Fitting a nanobody to a helical surface of a bacterial acetyltransferase

This site on a bacterial acetyltransferase poses a problem of mixed chemistry. Its helices display aliphatic side chains beside carboxylates and amides, so a binder must cover greasy surface without stranding the polar groups nearby. All structures and binding effects described here are computed, not measured.

Target sequence: MSEPTEMTTHDPVTVEDLALVIEELEQYRERLLNETVTTAQRAKLSKSKAMSNLEPILAQIDNQLQILRDQQANLSSTH

Starting nanobody sequence: QVQLQESGGGLVQAGDSLRLSCTTSGSTKFIQAYGWFRQAPGEEREFGASISSDGITDYADSVKGRFTISRDNAKNTVYLQMNSLKAEDTAVYYCAASYLNADGNEEDYQYWGQGTQVTVSS

In silico complex, binder last:
């Protein structure tokens, strides 16, 4: 048991809050991928170039998802 | 889901100041950055200012020194103070929010307001 309570000046984060934000970011990530592939196909642009331009934002999304998933795992483990 | 609503736009004269407000609601505790973007008629939307959750700000060169972004977490409101307005500042101004640590790249923002018109006349 690492942290039974960490009180701040704000409302505590819930498992439901985390689940909603994780799902919203996952949907956003999928939308970015689909739109990027579709746009490159329509413009007959290099798919590898379009994906490399997308890579920095995907890395940010994946990093934020990792943070949120770790937070969710910590809340679930405390029962 | 985050909802954004801009207000404070209008018609002003060159040299005037104007403060825009962006009221936020929904899952705002996870927002890592807010931004103000603008779009003049016939032009692409361009970056104006951003503020991160830790208070780091960034500005487009065209507004640096004249515009100030700030936020009031108690009021769930982001502000854009615009001083020394010019005709070139005429645009629809959009508030944006991100779950990412975003700056001037509009693709990093997931939520957008409807925009508020600012018109600067001579």
């Amino acid at each position: 048991m690492s942290e039974p309570t960490e009180m701040t000046t704000h409302d505590p984060v819930t498992v439901e809050d985390l689940a909603l934000v994780i799902e919203e970011l996952e949907q956003y990530r999928e939308r970015l991928l689909n739109e990027t592939v579709t746009t490159a196909q329509r413009a007959k642009l290099s798919k590898s170039k379009a994906m490399s331009n997308l890579e920095p934002i995907l890395a940010q999304i994946d990093n934020q998802l990792q943070i949120l998933r770790d937070q969710q795992a910590n809340l679930s483990s405390t029962h | 889901q985050v909802q954004l609503q801009e207000s404070g736009g209008g018609l002003v004269q060159a040299g005037d100041s104007l403060r825009l407000s962006c009221t936020t609601s929904g899952s705002t505790k996870f927002i890592q950055a807010y931004g103000w973007f603008r779009q003049a008629p016939g032009e692409e939307r361009e970056f104006g200012a951003s503020i991160s959750s830790d208070g780091i700000t960034d500005y487009a060169d065209s507004v640096k020194g004249r515009f100030t972004i700030s936020r009031d977490n108690a009021k769930n409101t982001v502000y854009l103070q615009m001083n020394s307005l010019k005709a070139e500042d005429t645009a629809v101004y959009y508030c944006a929010a991100s779950y990412l640590n975003a700056d001037g790249n509009e693709e990093d923002y997931q939520y957008w307001g409807q925009g508020t018109q600012v018109t600067v006349s001579s």

Numbering runs sequentially along each chain, without an antibody numbering scheme. Initially, binder K29 and F30 in CDR1 meet the target around D17 and V21, while CDR3 reaches from target E24 and Y28 across to I57 and Q64. Every substitution is in the binder, and each variant is compared with the parent sequence, the best design so far.

F to L at position 30, with Y to W at position 111 in CDR3, is predicted to strengthen binding. Leucine keeps the hydrophobic contacts with target V13, L18, V21 and L68 while drawing away from charged D17. Tryptophan trades a hydrogen bond to target E24 for packing against it. Either change could be responsible, and both enter the parent sequence.

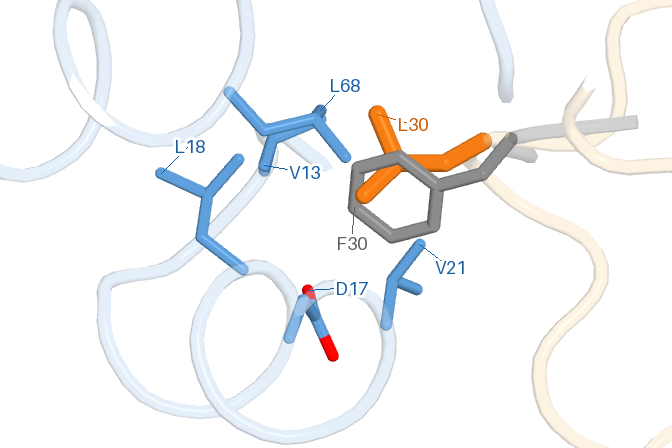
F to L at position 30 beside target V13, D17, L18, V21 and L68, with the old side chain gray, the new one orange and target residues blue. Here and below, any dashes link polar atoms that lie close in one sampled model; some don't hold up in repeat predictions, and the text doesn't count them.

K to Y at position 29 and Y to T at position 99 in CDR3 are computed to be strongly unfavorable, and no reliable complex emerges. In the parent, K29 forms a salt bridge with target D17 and a hydrogen bond to the P12 backbone. Binder Y99 covers target V21 and L25 and hydrogen bonds to E24. Losing the charge, the ring or both may be the cause.

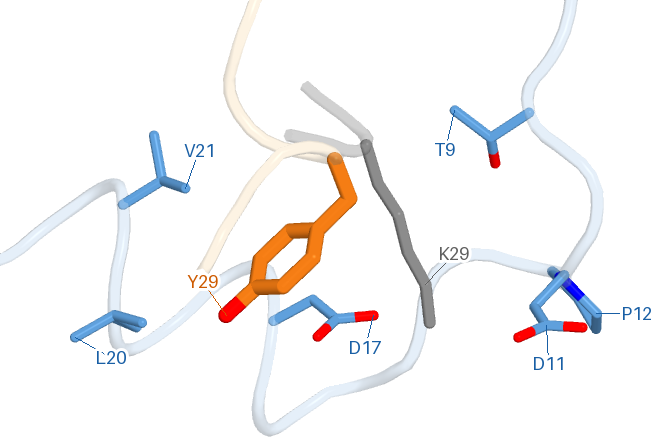
K to Y at position 29, overlaid on the parent's pose, near target D11, P12 and D17.

Changing E to I at position 107 and Q to I at position 110, both in CDR3, is predicted to weaken binding. I107 reaches target I57 and Q60 but loses the backbone hydrogen bond to Y28, while I110 touches E24, L25 and Y28. The binder shifts, and its L30 leaves target V13 and L68. The new contacts apparently do not repay those losses.

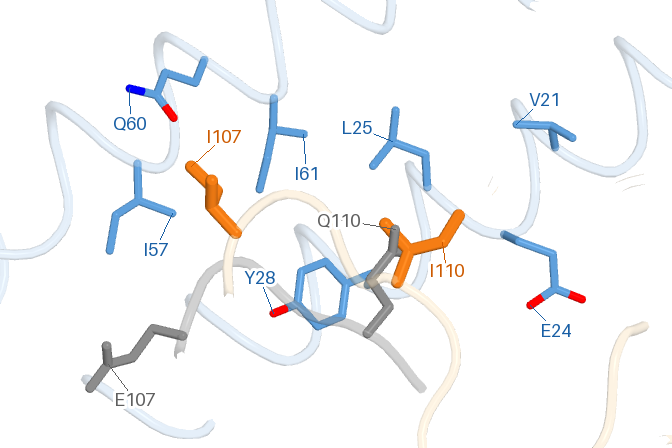
E to I at position 107 and Q to I at position 110 among target E24, L25, Y28, I57 and Q60.

K to N at position 29, with L to V at position 100 in CDR3, is predicted to weaken binding greatly, leaving the pose uncertain. Asparagine cannot form the salt bridge to target D17, and valine may be too short to reach I57, I61 and Q64 as leucine does.

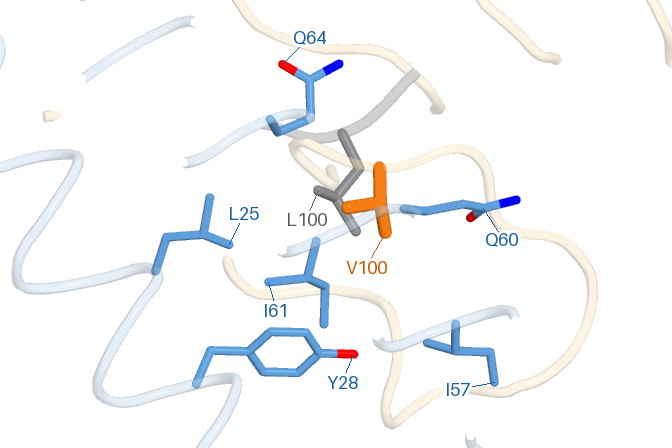
L to V at position 100 near target I57, I61 and Q64.

The pairing of L to I at position 30 and E to L at position 107 is computed to be very unfavorable. Without a dependable structure, the reason is speculative. Isoleucine branches closer to the backbone and may fit poorly among target V13, L18, V21 and L68. The parent's hydrogen bond from position 107 to target Y28 uses the backbone, so it need not require glutamate.

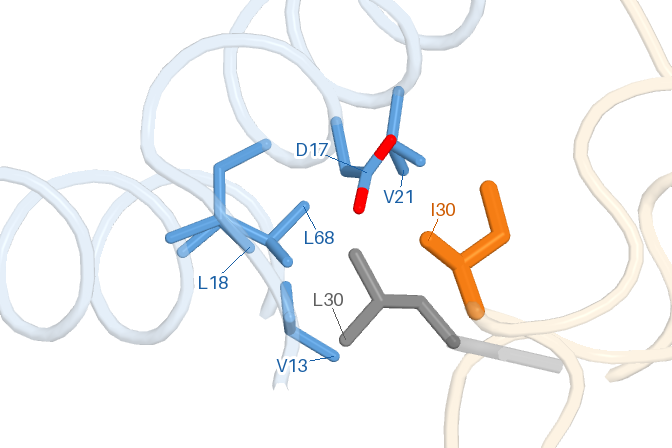
L to I at position 30 beside target V13, L18, V21 and L68.

A to G at position 33 in CDR1, with E to L at position 107, is predicted to strengthen binding greatly. Position 33 has no lasting target contact either way, L107 retains the backbone hydrogen bond to target Y28, and binder Q110 gains contact with L25. These small differences do not explain so large a gain, though leucine may suit the nearby hydrophobic surface better than a carboxylate. The result also casts suspicion on I30 in the previous variant. Both substitutions join the parent sequence.

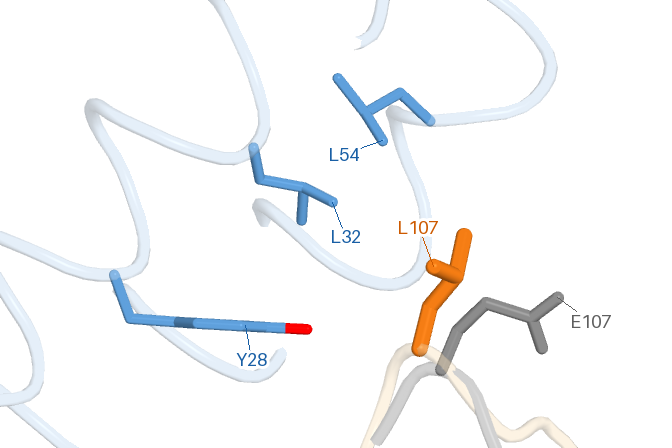
E to L at position 107 near target Y28, L32 and L54.

With S to Y at position 53 in CDR2 and L to Q at position 100, the variant is computed to be strongly unfavorable and cannot be placed reliably. S53 has no steady contact to lose, although a tyrosine might crowd the target. Glutamine puts a polar amide where leucine meets target Q60, Q64 and hydrophobic I61.

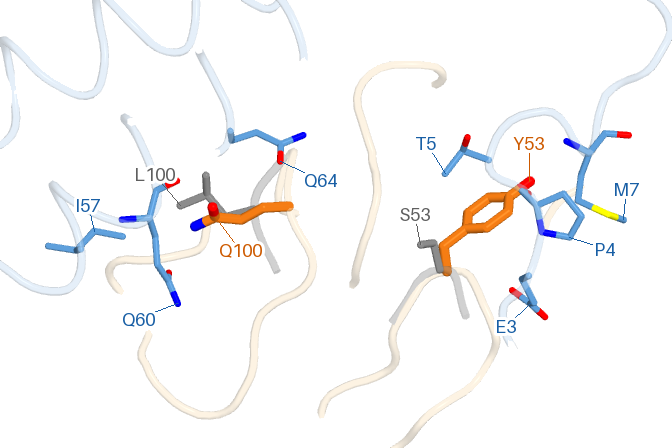
L to Q at position 100 and S to Y at position 53, overlaid on the parent's pose, with target E3, P4, T5, M7, I57, Q60 and Q64.

Reverting L to E at position 107 and W to Y at position 111 is predicted to weaken binding. The backbone bond to target Y28 persists, Y111 recovers its hydrogen bond to E24, and binder N101 gains one to Q60. Extra hydrogen bonds evidently do not guarantee improvement. Since G33 remains, at least one of L107 and W111 appears to contribute.

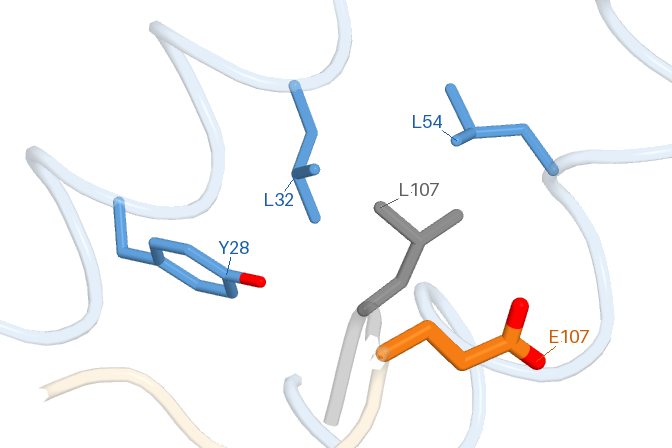
L to E at position 107 near target Y28, L32 and L54.

K to R at position 29 with L to G at position 30 is computed to be unfavorable. Arginine preserves the bonds to target D17 and P12 and adds a hydrogen bond to T9, but glycine only grazes M7 and V21. The binder moves, and its Y99 loses hydrogen bonds to target E24 and Q64. Vacating the hydrophobic patch is the likelier cause.

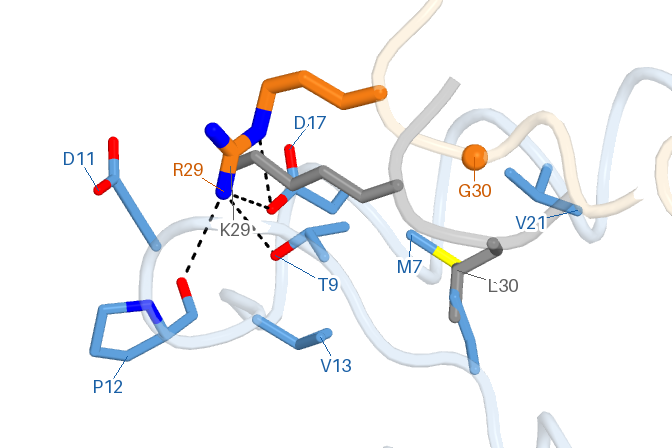
K to R at position 29 and L to G at position 30 with target T9, P12, V13, D17 and V21.

Binding is predicted to weaken sharply with Y to F at position 99 and L to Y at position 107. F99 still covers target V21 and L25 but lacks the hydroxyl that bonds to E24. Y107 keeps the backbone bond to target Y28 and adds contact with I57. The missing hydroxyl is a plausible culprit, though the bulk of Y107 may also cost something.

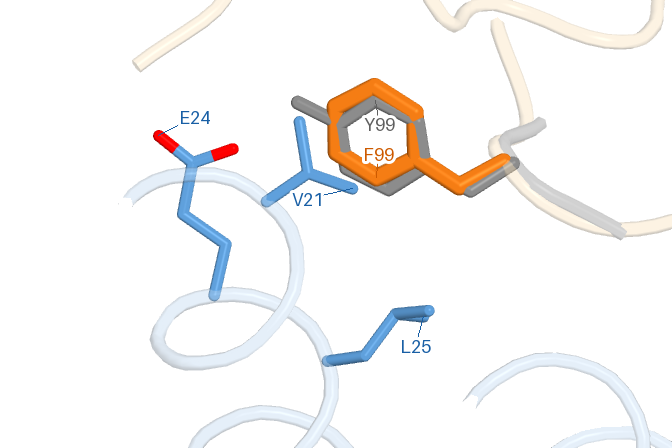
Y to F at position 99 against target V21, E24 and L25.

S to N at position 52 and G to H at position 55 are computed to be roughly neutral. Neither CDR2 position engages the target consistently, before or after, and the parent sequence stands.

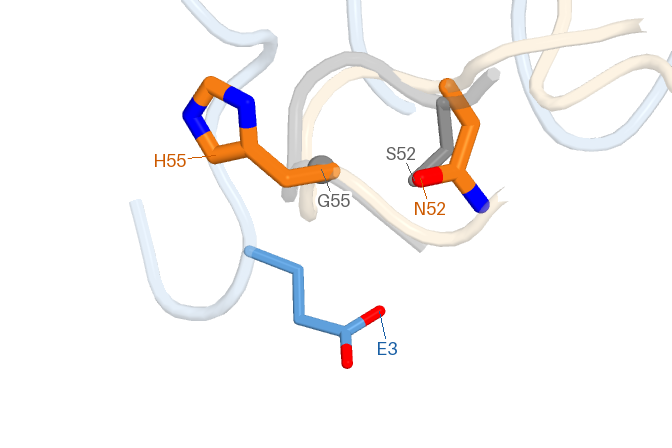
S to N at position 52 and G to H at position 55, shown with target E3.

A variant carrying L to T at position 30 and Y to V at position 99 is predicted to weaken binding severely, with no trustworthy pose. Both replacements are shorter and beta-branched. They probably leave the surface around target L18, V21 and L25 poorly covered, and valine cannot hydrogen bond to E24 through its side chain.

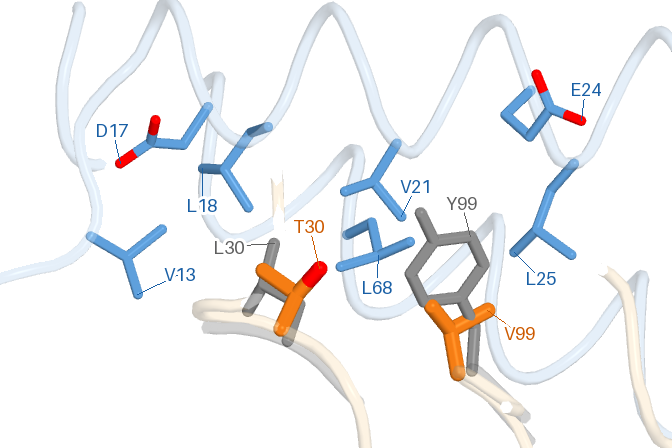
L to T at position 30 and Y to V at position 99 near target L18, V21, E24 and L25.

L to F at position 30 together with Y to W at position 99 is computed to be highly unfavorable, and the placement is uncertain. Phenylalanine fits position 30 in the starting design, which points toward W99. Its larger ring may not span target V21 and L25 while also offering a donor to E24.

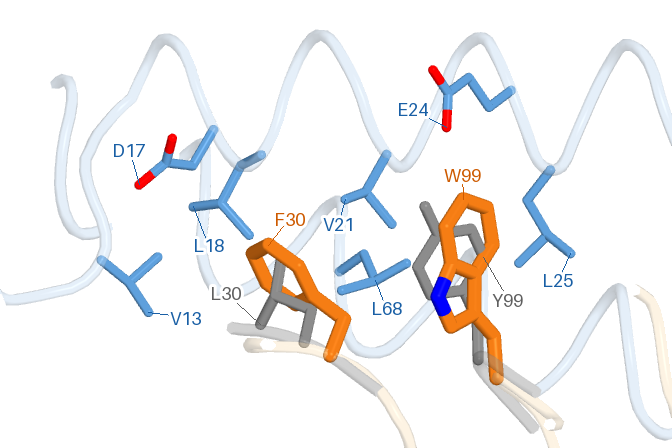
L to F at position 30 and Y to W at position 99 near target L18, V21, E24 and L25.

S to N at position 27 in CDR1, with L to F at position 30, is predicted to leave binding essentially unchanged. Position 27 swaps a glancing contact with target L20 for equally light ones with D17 and V21. F30 covers leucine's patch plus D17, while binder Y99 loses its backbone bond to target Q64. The parent is kept, and this tolerance of F30 further implicates W99 in the previous variant.

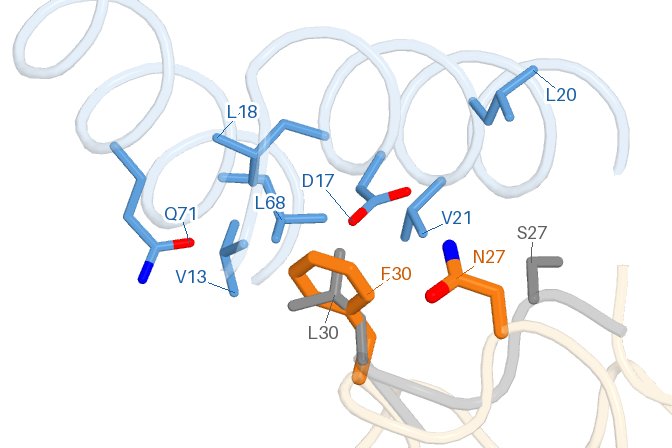
L to F at position 30 and S to N at position 27 with target V13, D17, L18, L20, V21 and L68.

For L to I at position 30 and Y to R at position 99, the change is computed to be strongly unfavorable, with no well-defined complex. Arginine could in principle pair with target E24, but it lacks a ring to cover V21 and L25. I30 is already suspect, so the blame cannot be divided.

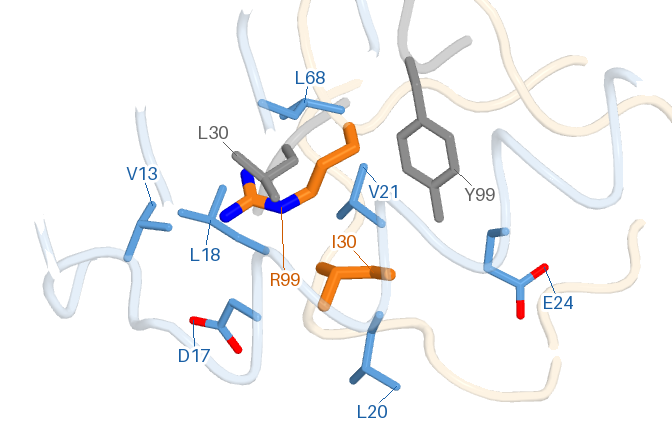
Y to R at position 99 and L to I at position 30 near target L18, V21 and E24.

N to S at position 105 and D to L at position 108, both in CDR3, are predicted to strengthen binding. D108 only skims target I57 and Q60, whereas leucine settles against both, and binder L100 gives up its Q60 contact. S105 newly brushes I57. Replacing a carboxylate beside hydrophobic I57 is the likely benefit, although it is not isolated. Both substitutions are carried forward.

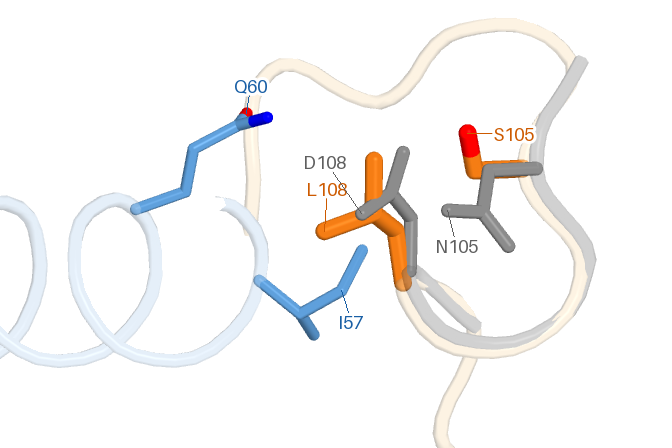
D to L at position 108 and N to S at position 105 beside target I57 and Q60.

S to K at position 27 with Q to R at position 110 is predicted to weaken binding greatly. K27 rests against target L20. R110 gains a salt bridge to target E24 but leaves L25 and approaches the like charge of R31. Binder Q1 and Y99 both lose their hydrogen bonds to E24, suggesting that arginine displaces better partners.

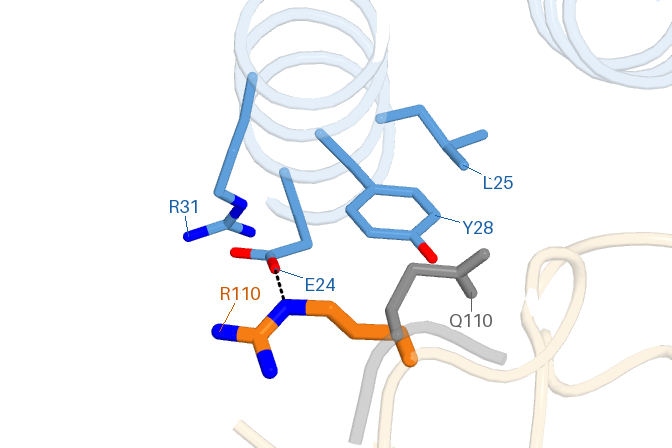
Q to R at position 110 among target E24, L25, Y28 and R31.

The best design carries L30, G33, S105, L107, L108 and W111. It is predicted to bind far more strongly than the starting nanobody, with a confidently modelled interface in which L107 also contacts target L32 and I57.

Final sequence: QVQLQESGGGLVQAGDSLRLSCTTSGSTKLIQGYGWFRQAPGEEREFGASISSDGITDYADSVKGRFTISRDNAKNTVYLQMNSLKAEDTAVYYCAASYLNADGSELLYQWWGQGTQVTVSS

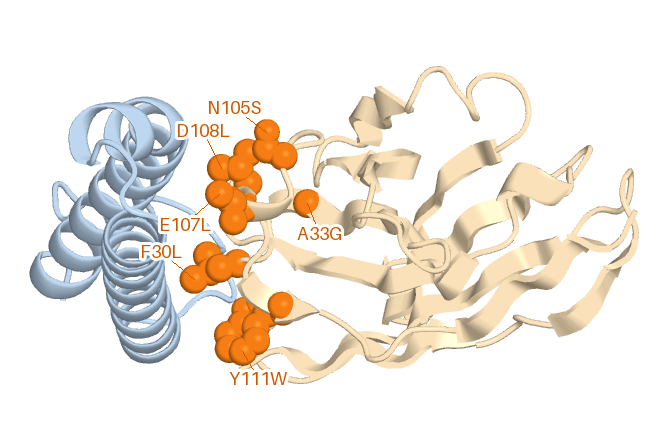
The whole final complex, with the target pale blue, the binder pale orange and side chains that differ from the start as orange spheres.

The predictions favor a binder with a positive side chain at position 29 for target D17, and leucine or phenylalanine at 30 for the patch formed by V13, L18, V21 and L68. They favor tyrosine at 99, whose ring covers target V21 and L25 while its hydroxyl bonds to E24. Leucines at 100, 107 and 108 suit the surface around target I57 and I61, with the backbone bond from 107 to Y28 preserved. Q110 and W111 complete the contact near target E24 and Y28, and G33 accompanies the large gain without a steady contact of its own.

Because substitutions come in pairs, individual preferences remain inferences. The predictions argue against small or beta-branched residues at 30, every tested replacement of Y99, shorter or polar residues at 100, a return to carboxylates at 107 and 108, and a positive charge at 110 beside target R31.